# Tuning a helical minibinder against a lysozyme inhibitor domain

The target is a C-type lysozyme inhibitor domain-containing protein from Enterobacterales: MKKAIIATLAGFTLAGCSQFSHQTESPTEELHYQCGTLPLTITLDKPAQQVSMVLDGEQLKLKQIESASGTQYSDGHYTFWSKGNQAFVQRGENVIIDDCVQK

The starting binder has 82 residues: SRAEREAVRDMERFERRIKRLIANGLTRDQLEAFVAEFEAAMAYHRAEANSLEDPELRDDALFNLRAYGGRVLRLIREFRAQ

Backbone model:
């Protein structure tokens, strides 16, 4: 007769693994445009390939789409199209926020 | 490109023209005639840009058409809102 098997507890280990890695915040930038008399702030999330903006009290999130000149972001209804320091917002093919210049 | 330059020059002509019409007391009938001409020009230049085989030249022409045409659209909207 040999030796009791020590049934070691499946103990609750304390959660000593706080994730102490600093969580790098998603690198977002604010881009500030002046569109005639209208200020427009764009939040750019490069890793997500997305911009967001508030339009008429609603937040829009626009994904980058293929563009051969400048950069385009769209949700299928609205498009933010920028090139250099110029930009505009269109709904369908109609420009609804025009003459935007990055500050 | 030639398509881009022609679109830009045409939109600049439309912008100068509506500004002059506004300064001289633009009427509703004059506005509607202007808008019809402007919309036809936008459609023409969009078709010209979309006929380009080089996607960079196409998107350049489209970007500038909409950027400069947007200035004319703003003036139309502001006048209508008065």
């Amino acid at each position: 007769m040999k030796k009791a098997i020590i049934a070691t507890l499946a103990g609750f280990t304390l959660a000593g693994c706080s994730q102490f890695s600093h969580q790098t915040e998603s690198p977002t930038e604010e881009l500030h445009y002046q569109c005639g008399t209208l200020p427009l702030t764009i939040t750019l999330d490069k890793p997500a390939q997305q911009v967001s903006m508030v339009l008429d009290g609603e937040q829009l999130k626009l994904k980058q789409i293929e563009s051969a000149s400048g950069t385009q972001y769209s949700d299928g209804h609205y498009t933010f199209w920028s090139k250099g320091n110029q930009a505009f917002v269109q709904r369908g093919e109609n420009v609804i926020i025009d003459d935007c210049v990055q500050k | 490109s030639r398509a881009e330059r022609e679109a830009v020059r045409d939109m600049e002509r439309f912008e100068r023209r509506i500004k002059r019409l506004i300064a001289n007391g633009l009427t509703r009938d004059q506005l509607e005639a202007f808008v019809a001409e402007f919309e036809a020009a936008m459609a023409y230049h969009r078709a010209e840009a979309n006929s380009l085989e080089d996607p960079e030249l196409r998107d350049d022409a489209l970007f500038n058409l909409r950027a400069y045409g947007g200035r004319v659209l703003r003036l139309i909207r502001e006048f209508r809102a008065q």

The site is a strand surface bearing the target's Trp81, Lys83, Phe88, Gln90, Val95 and Ile96, edged by loops carrying Ala68, Ser69, Glu93, Asp98 and Asp99. The binder lays helix 3 across it, with one arginine reaching over from helix 2. Every structure and outcome here is computed, and nothing has been measured. Each round mutates the template, meaning the best design so far, and is judged against it.

## Round 1

Arg46 to Met, Asp59 to Tyr, Phe63 to Val and Arg77 to Glu are together predicted to diminish binding sharply. No reliable pose emerges. Arg46 and Arg77 had formed salt bridges with target Glu93 and Asp98, Asp59 had hydrogen-bonded to the target's Ala68 backbone, and Phe63 had covered its Trp81 and Phe88. With charges and a ring removed at once, no single cause stands out.

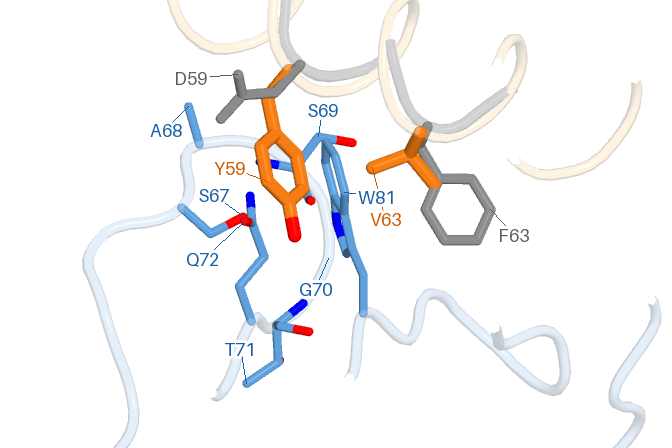
Phe63 to Val and Asp59 to Tyr overlaid on the template's pose near target Ala68, Ser69 and Trp81, with old side chains gray, new ones orange and target residues blue. In every panel, a dashed line is a polar contact in that particular model; the description keeps to bonds found in a majority of the models.

## Round 2

Gln30 to Glu, in helix 2, leaves the score essentially unchanged. Neither side chain makes a lasting contact with the target, which probably explains why the added charge matters so little. The template keeps Gln30.

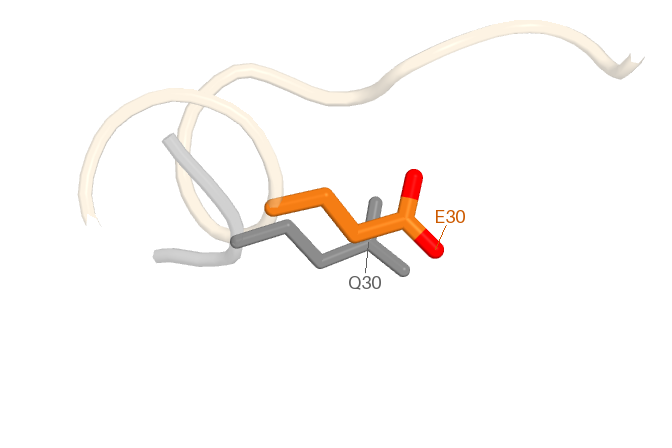
Gln30 to Glu, with no target residue near enough to draw.

## Round 3

Phe63 to Tyr, in helix 3, is predicted to boost binding and becomes the template. The ring still rests on target Trp81, Lys83 and Phe88, but leaves Ser82 and Gln86. Binder Arg66 loses target Val95, while Arg77 trades its salt bridge with target Asp98 for packing and a backbone hydrogen bond at Ile96. The new hydroxyl has no evident partner, so the gain may come from a subtly reseated helix.

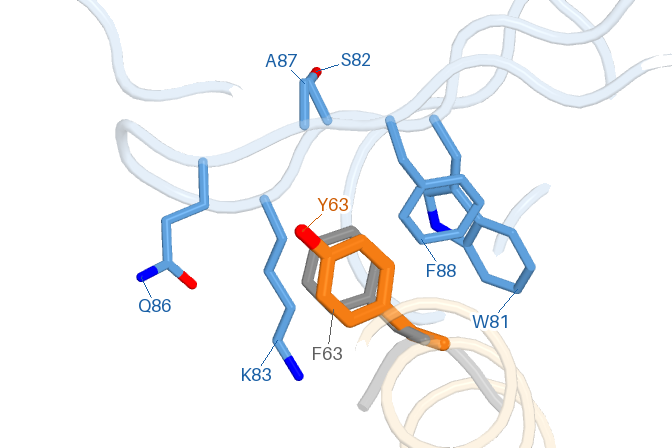
Phe63 to Tyr beside target Trp81, Lys83 and Phe88.

## Round 4

Tyr63 to Phe with Ala67 to Val is computed to be strongly unfavorable. Phe63 recovers its former contacts, and Val67 lies against target Phe88, as alanine did. A branched side chain may crowd this close approach and suits a helix less well, but the contacts don't account for the drop, and the reversion could share the blame.

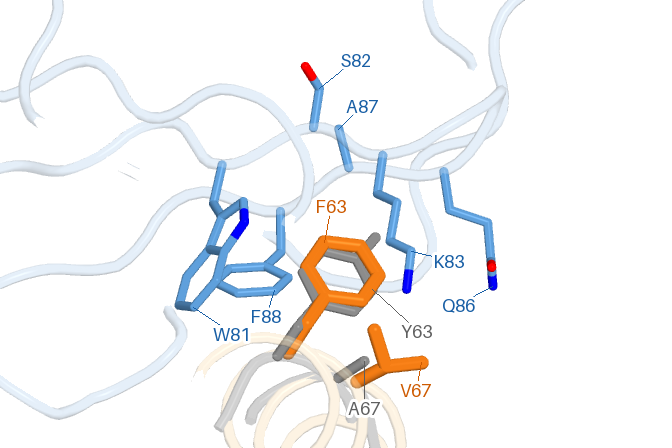
Tyr63 to Phe and Ala67 to Val near target Trp81 and Phe88.

## Round 5

Asp59 to Thr and Tyr63 to Ala give a design far inferior by the score. It cannot be placed with confidence. Alanine is too short to replace a ring spanning target Trp81, Lys83 and Phe88, and threonine may not reproduce Asp59's hydrogen bond to the target's Ala68 backbone.

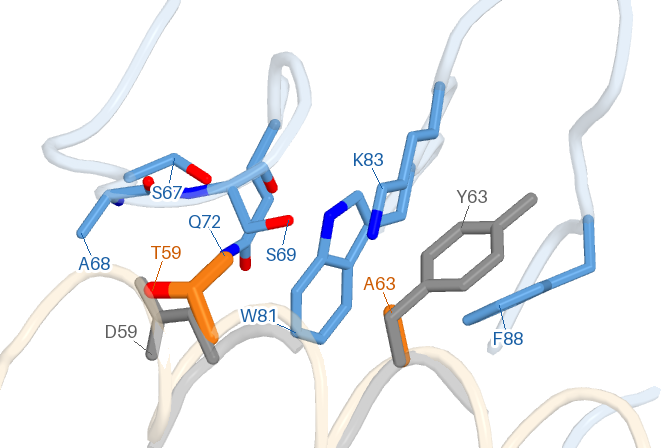
Tyr63 to Ala and Asp59 to Thr overlaid on the template's pose near target Ala68, Trp81 and Phe88.

## Round 6

Asp59 to Phe, Arg66 to Lys, Arg71 to Gln and Arg74 to Lys are computed to be highly unfavorable. The pose becomes uncertain. Phenylalanine's ring cannot make Asp59's hydrogen bond, and glutamine lacks the charge that paired Arg71 with target Asp99. The lysines stay positive but lose the flat guanidinium groups that Arg66 and Arg74 brought to target Phe88 and Asp98, respectively.

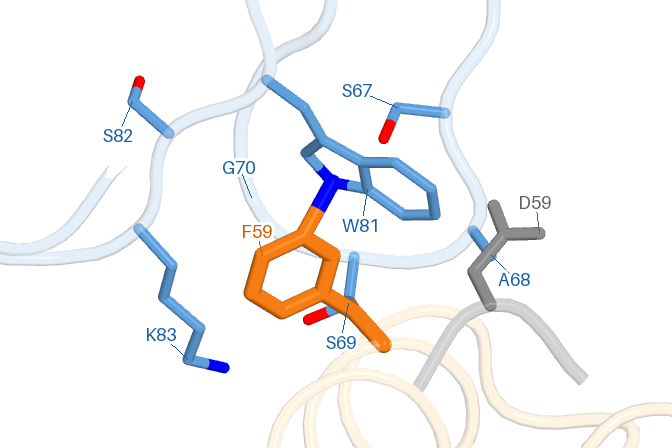
Asp59 to Phe beside target Ala68, Ser69 and Trp81.

## Round 7

Combining Glu56 to Leu, Asp60 to Lys, Tyr63 to Glu and Arg77 to His greatly diminishes predicted binding. No convincing complex forms. Asp60 had paired with target Lys83, so lysine there would put like charges together. Glutamate at 63 also offers a charge to an aromatic patch, and histidine may fall short of the target backbone that Arg77 reached.

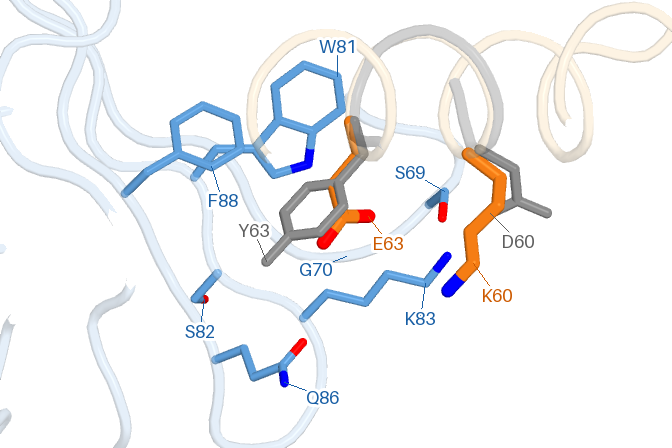
Tyr63 to Glu and Asp60 to Lys overlaid on the template's pose near target Ser69, Trp81 and Lys83.

## Round 8

Arg46 to Glu, Asp60 to Arg, Arg66 to Lys and Arg77 to Ala are much inferior by the score. Again the binder finds no dependable position. Two salt bridges become potential repulsions, at target Glu93 and Lys83, and alanine cannot supply Arg77's hydrogen bonds to the backbone of target Val95 and Ile96. The individual costs cannot be separated.

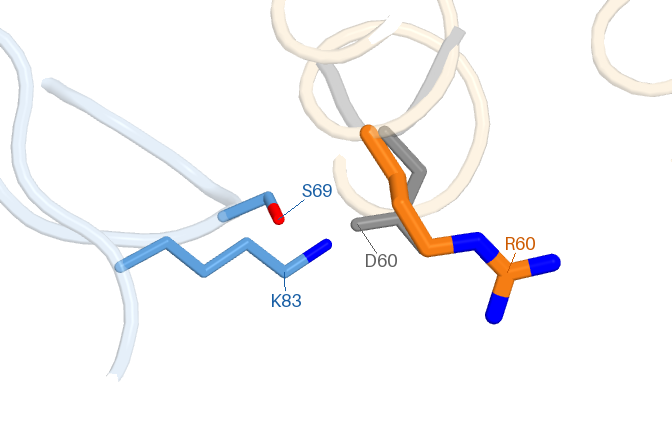
Asp60 to Arg overlaid on the template's pose beside target Ser69 and Lys83.

## Round 9

Glu56 to Ser with Arg71 to Leu is predicted to diminish binding severely. The model yields no trustworthy pose. Glu56 only grazed target Ala68 and Ser69, whereas Arg71 formed a salt bridge with target Asp99. Placing leucine by that acidic loop is the likelier culprit, though neither mutation is tested alone.

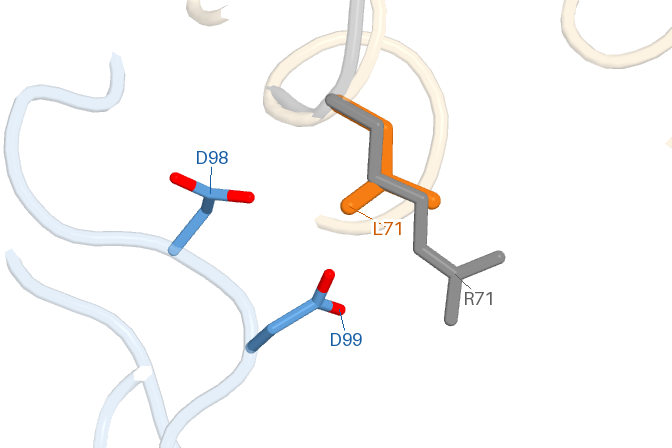
Arg71 to Leu overlaid on the template's pose near target Asp98 and Asp99.

## Round 10

Arg66 to Met and Gly70 to Asn are computed to be very unfavorable. Yet both gain contacts: Met66 adds target Gln90 and Val95 to Phe88, and Asn70 packs against target Val95 and Asp98, hydrogen-bonding to the latter. Meanwhile, binder Arg74 stops packing against target Asp98, and Arg77 lets go of target Ile96. Filling the space above Gly70 may prop this end of the helix away.

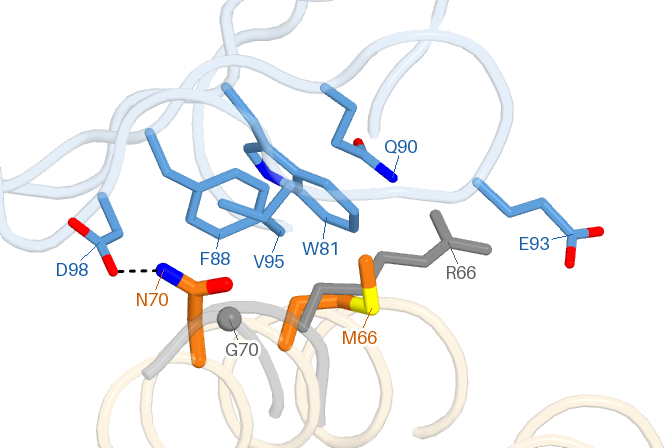
Arg66 to Met and Gly70 to Asn near target Phe88, Val95 and Asp98.

## Round 11

Phe14 to Leu with Tyr63 to Phe is inferior by the score. Position 14, in helix 1, makes no steady target contact with either residue. Phe63 regains target Ser82 and Gln86, while binder Arg77 loses its hydrogen bond to target Ile96. This fits the preference for tyrosine in round 3, although Leu14 could also affect the binder's fold.

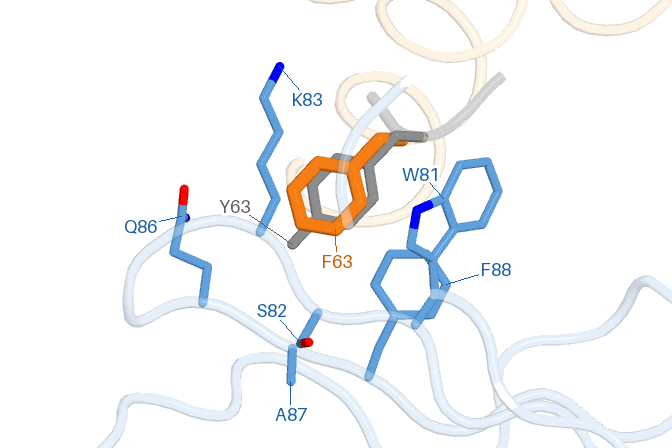
Tyr63 to Phe beside target Trp81, Gln86 and Phe88.

## Round 12

Predicted binding is greatly diminished by Arg46 to Phe and Arg77 to Tyr. No pose can be trusted. Arg46 had paired with target Glu93, and Arg77 had hydrogen-bonded to the backbone of target Val95 and Ile96. Rigid rings are probably poor substitutes for flexible donors at these polar spots, but either mutation could dominate.

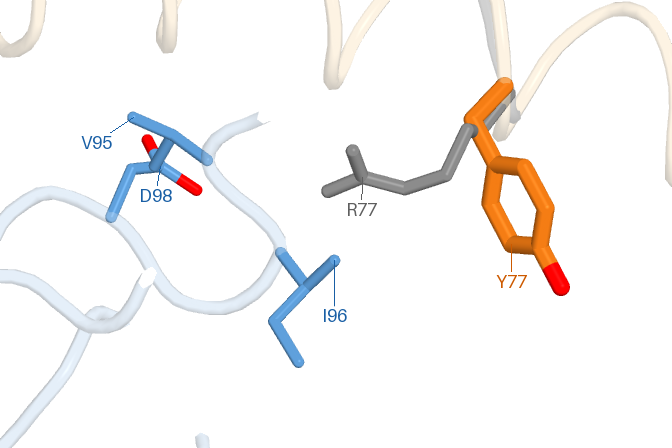
Arg77 to Tyr overlaid on the template's pose near target Val95, Ile96 and Asp98.

## Round 13

Leu26 to Met with Arg46 to Gly is computed to be favorable, and both enter the template. Loop position 26 stays clear of the target. Glycine gives up the salt bridge with target Glu93, but binder Arg66 now packs against that glutamate and hydrogen-bonds to target Gln90. The two arginines may have been competing for one spot, though Met26 could contribute indirectly.

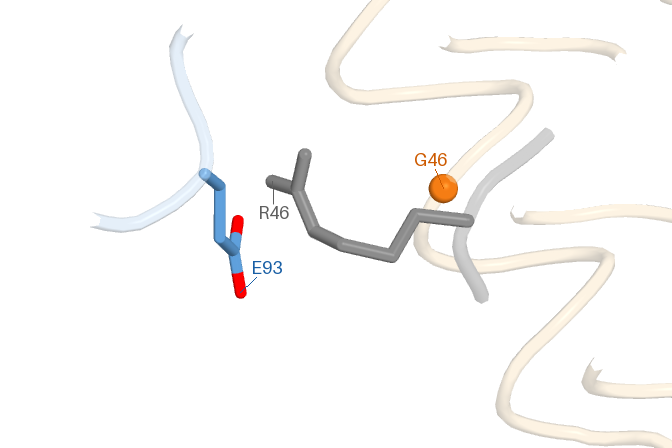
Arg46 to Gly near target Glu93.

## Round 14

Gly46 to Arg and Ser51 to Ala, both in helix 2, are predicted to diminish binding. Arg46 restores its salt bridge with target Glu93, and binder Arg66 loses its new contacts with target Gln90 and Glu93. Position 51 has no regular target partner before or after. This supports the idea of competition: a salt bridge can cost more than it brings.

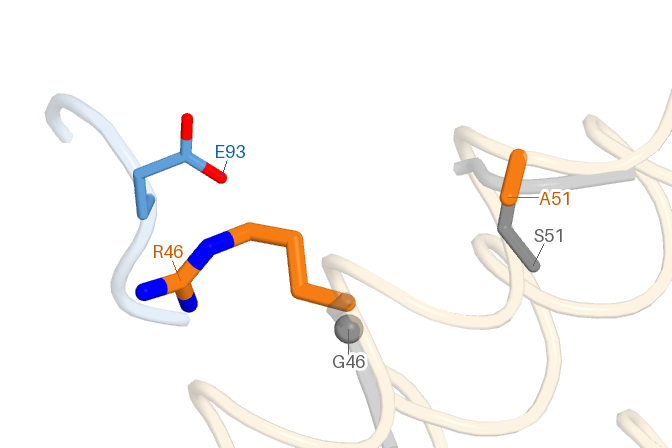
Gly46 to Arg and Ser51 to Ala, with target Glu93.

## Round 15

Asp60 to Gln, on its own, is far inferior by the score. The binder no longer docks convincingly. Aspartate had both hydrogen-bonded to target Ser69 and formed a salt bridge with target Lys83. Glutamine is neutral and longer, so the loss likely reflects charge, reach or both.

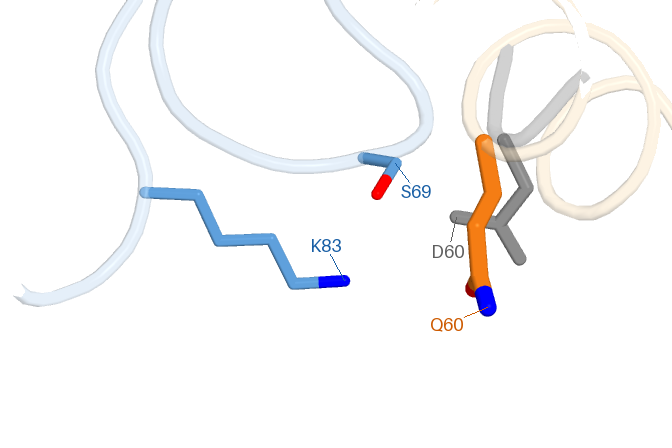
Asp60 to Gln overlaid on the template's pose beside target Ser69 and Lys83.

## Round 16

Leu57 to Glu, Asn64 to Ser, Arg66 to Tyr and Tyr68 to His are predicted to boost binding, and all four join the template. Of these helix 3 positions, only 66 steadily touches the target. Tyrosine gives up arginine's hydrogen bond to target Gln90, salt bridge with Glu93 and contact with Val95, and instead packs against Trp81, Phe88, Gln90 and Glu93. A second ring on the aromatic patch plausibly explains the gain, but the other mutations may help.

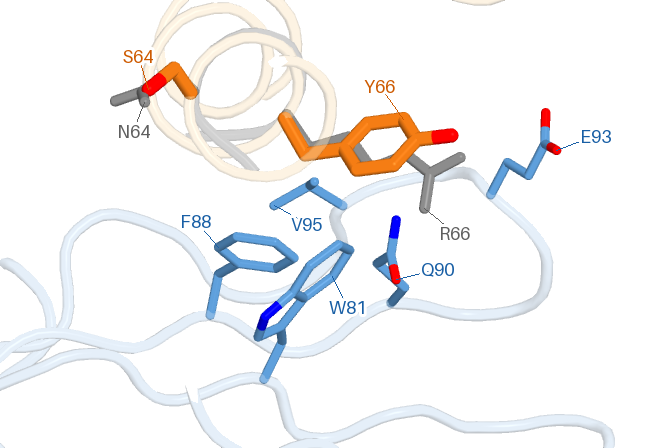
Arg66 to Tyr and Asn64 to Ser near target Trp81, Phe88, Gln90 and Glu93.

## Round 17

Glu56 to Lys, Leu62 to Val, Tyr63 to Asp and Arg77 to Phe are computed to be deeply unfavorable. The placement becomes unreliable. Leu62 and Tyr63 both lay against target Trp81, and their shorter replacements, one of them charged, would cover it poorly. Phenylalanine also cannot donate Arg77's hydrogen bonds.

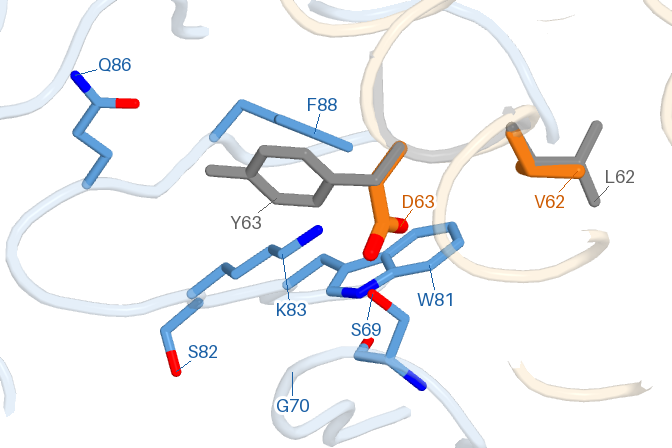
Tyr63 to Asp and Leu62 to Val overlaid on the template's pose near target Trp81, Lys83 and Phe88.

## Round 18

With Tyr63 to Leu and Tyr66 to Lys, the design is vastly inferior by the score. No clear binding mode remains. Both rings had contacted target Trp81 and Phe88. Leucine is hydrophobic but lacks a broad, flat face, and lysine is slender and charged, so the pair probably leaves this patch poorly covered.

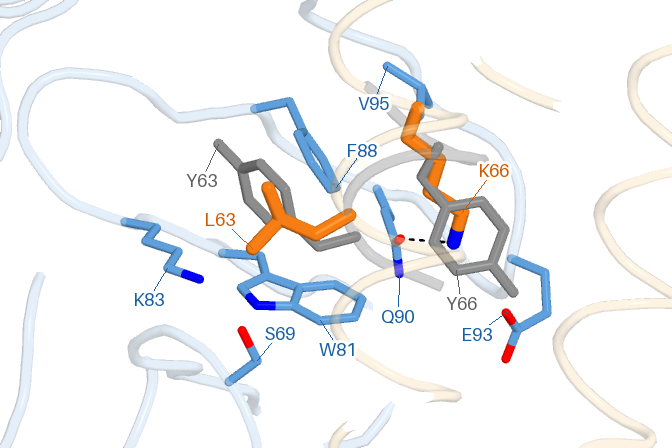
Tyr66 to Lys and Tyr63 to Leu near target Trp81, Phe88 and Glu93.

## Round 19

Glu56 to Asp, Asp60 to Glu, Tyr63 to Leu and Ala67 to Val are predicted to diminish binding drastically. The complex has no well-defined pose. Charges are preserved, but Glu60 may overshoot target Ser69 and Lys83, Leu63 removes a ring from the aromatic patch, and Val67 adds bulk against target Phe88. Conservative-looking mutations can evidently add up.

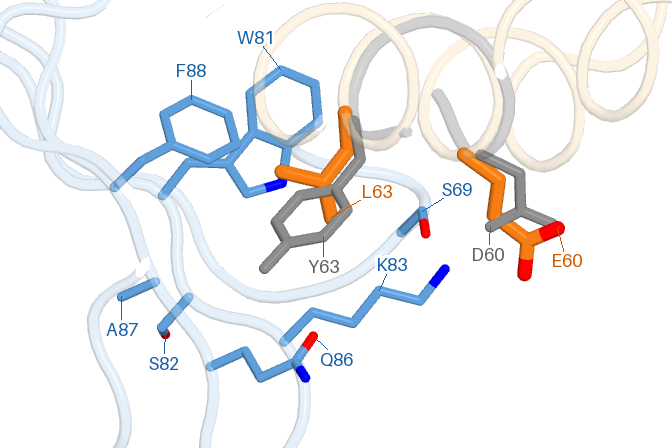
Tyr63 to Leu and Asp60 to Glu overlaid on the template's pose near target Ser69, Trp81, Lys83 and Phe88.

## What the target wants

The best design comes from round 16. It is far superior to the start by the score and has a confidently predicted interface. It carries Met26, Gly46, Glu57, Tyr63, Ser64, Tyr66 and His68: SRAEREAVRDMERFERRIKRLIANGMTRDQLEAFVAEFEAAMAYHGAEANSLEDPEERDDALYSLYAHGGRVLRLIREFRAQ

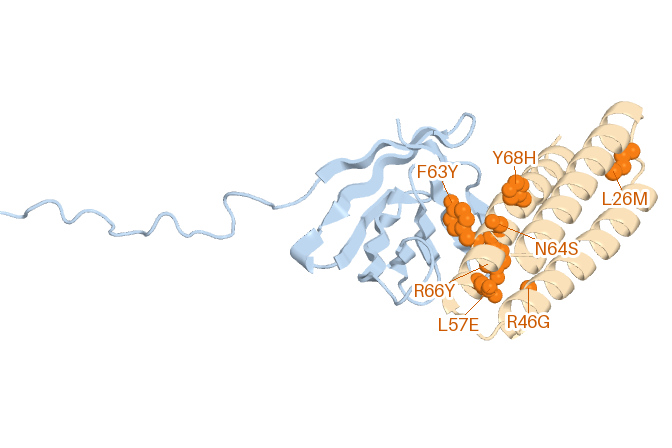
The final complex, with the target pale blue, the binder pale orange and side chains that differ from the start as orange spheres.

The predictions favor an aromatic center on helix 3, with Tyr63 and Tyr66 covering target Trp81 and Phe88, flanked by the binder's hydrophobic Leu62 and small Ala67. Binder Leu73 adds packing against target Val95.

At one end they favor short acidic side chains: Asp60 for target Ser69 and Lys83, and Asp59 for the target's Ala68 backbone. At the other they favor arginines: Arg74 for target Asp98, and Arg77 for the backbone of target Val95 and Ile96. Arg71 may be worth keeping, although its salt bridge does not feature in the final interface. Only the preferences for Tyr63 and Asp60 rest on single mutations.

The predictions argue against losing the ring at 63, replacing Asp60, adding bulk at 67 or 70, and putting arginine back at 46, at least alongside Arg66. Above all, they favor keeping the helix seated at its center and both ends over simply adding contacts.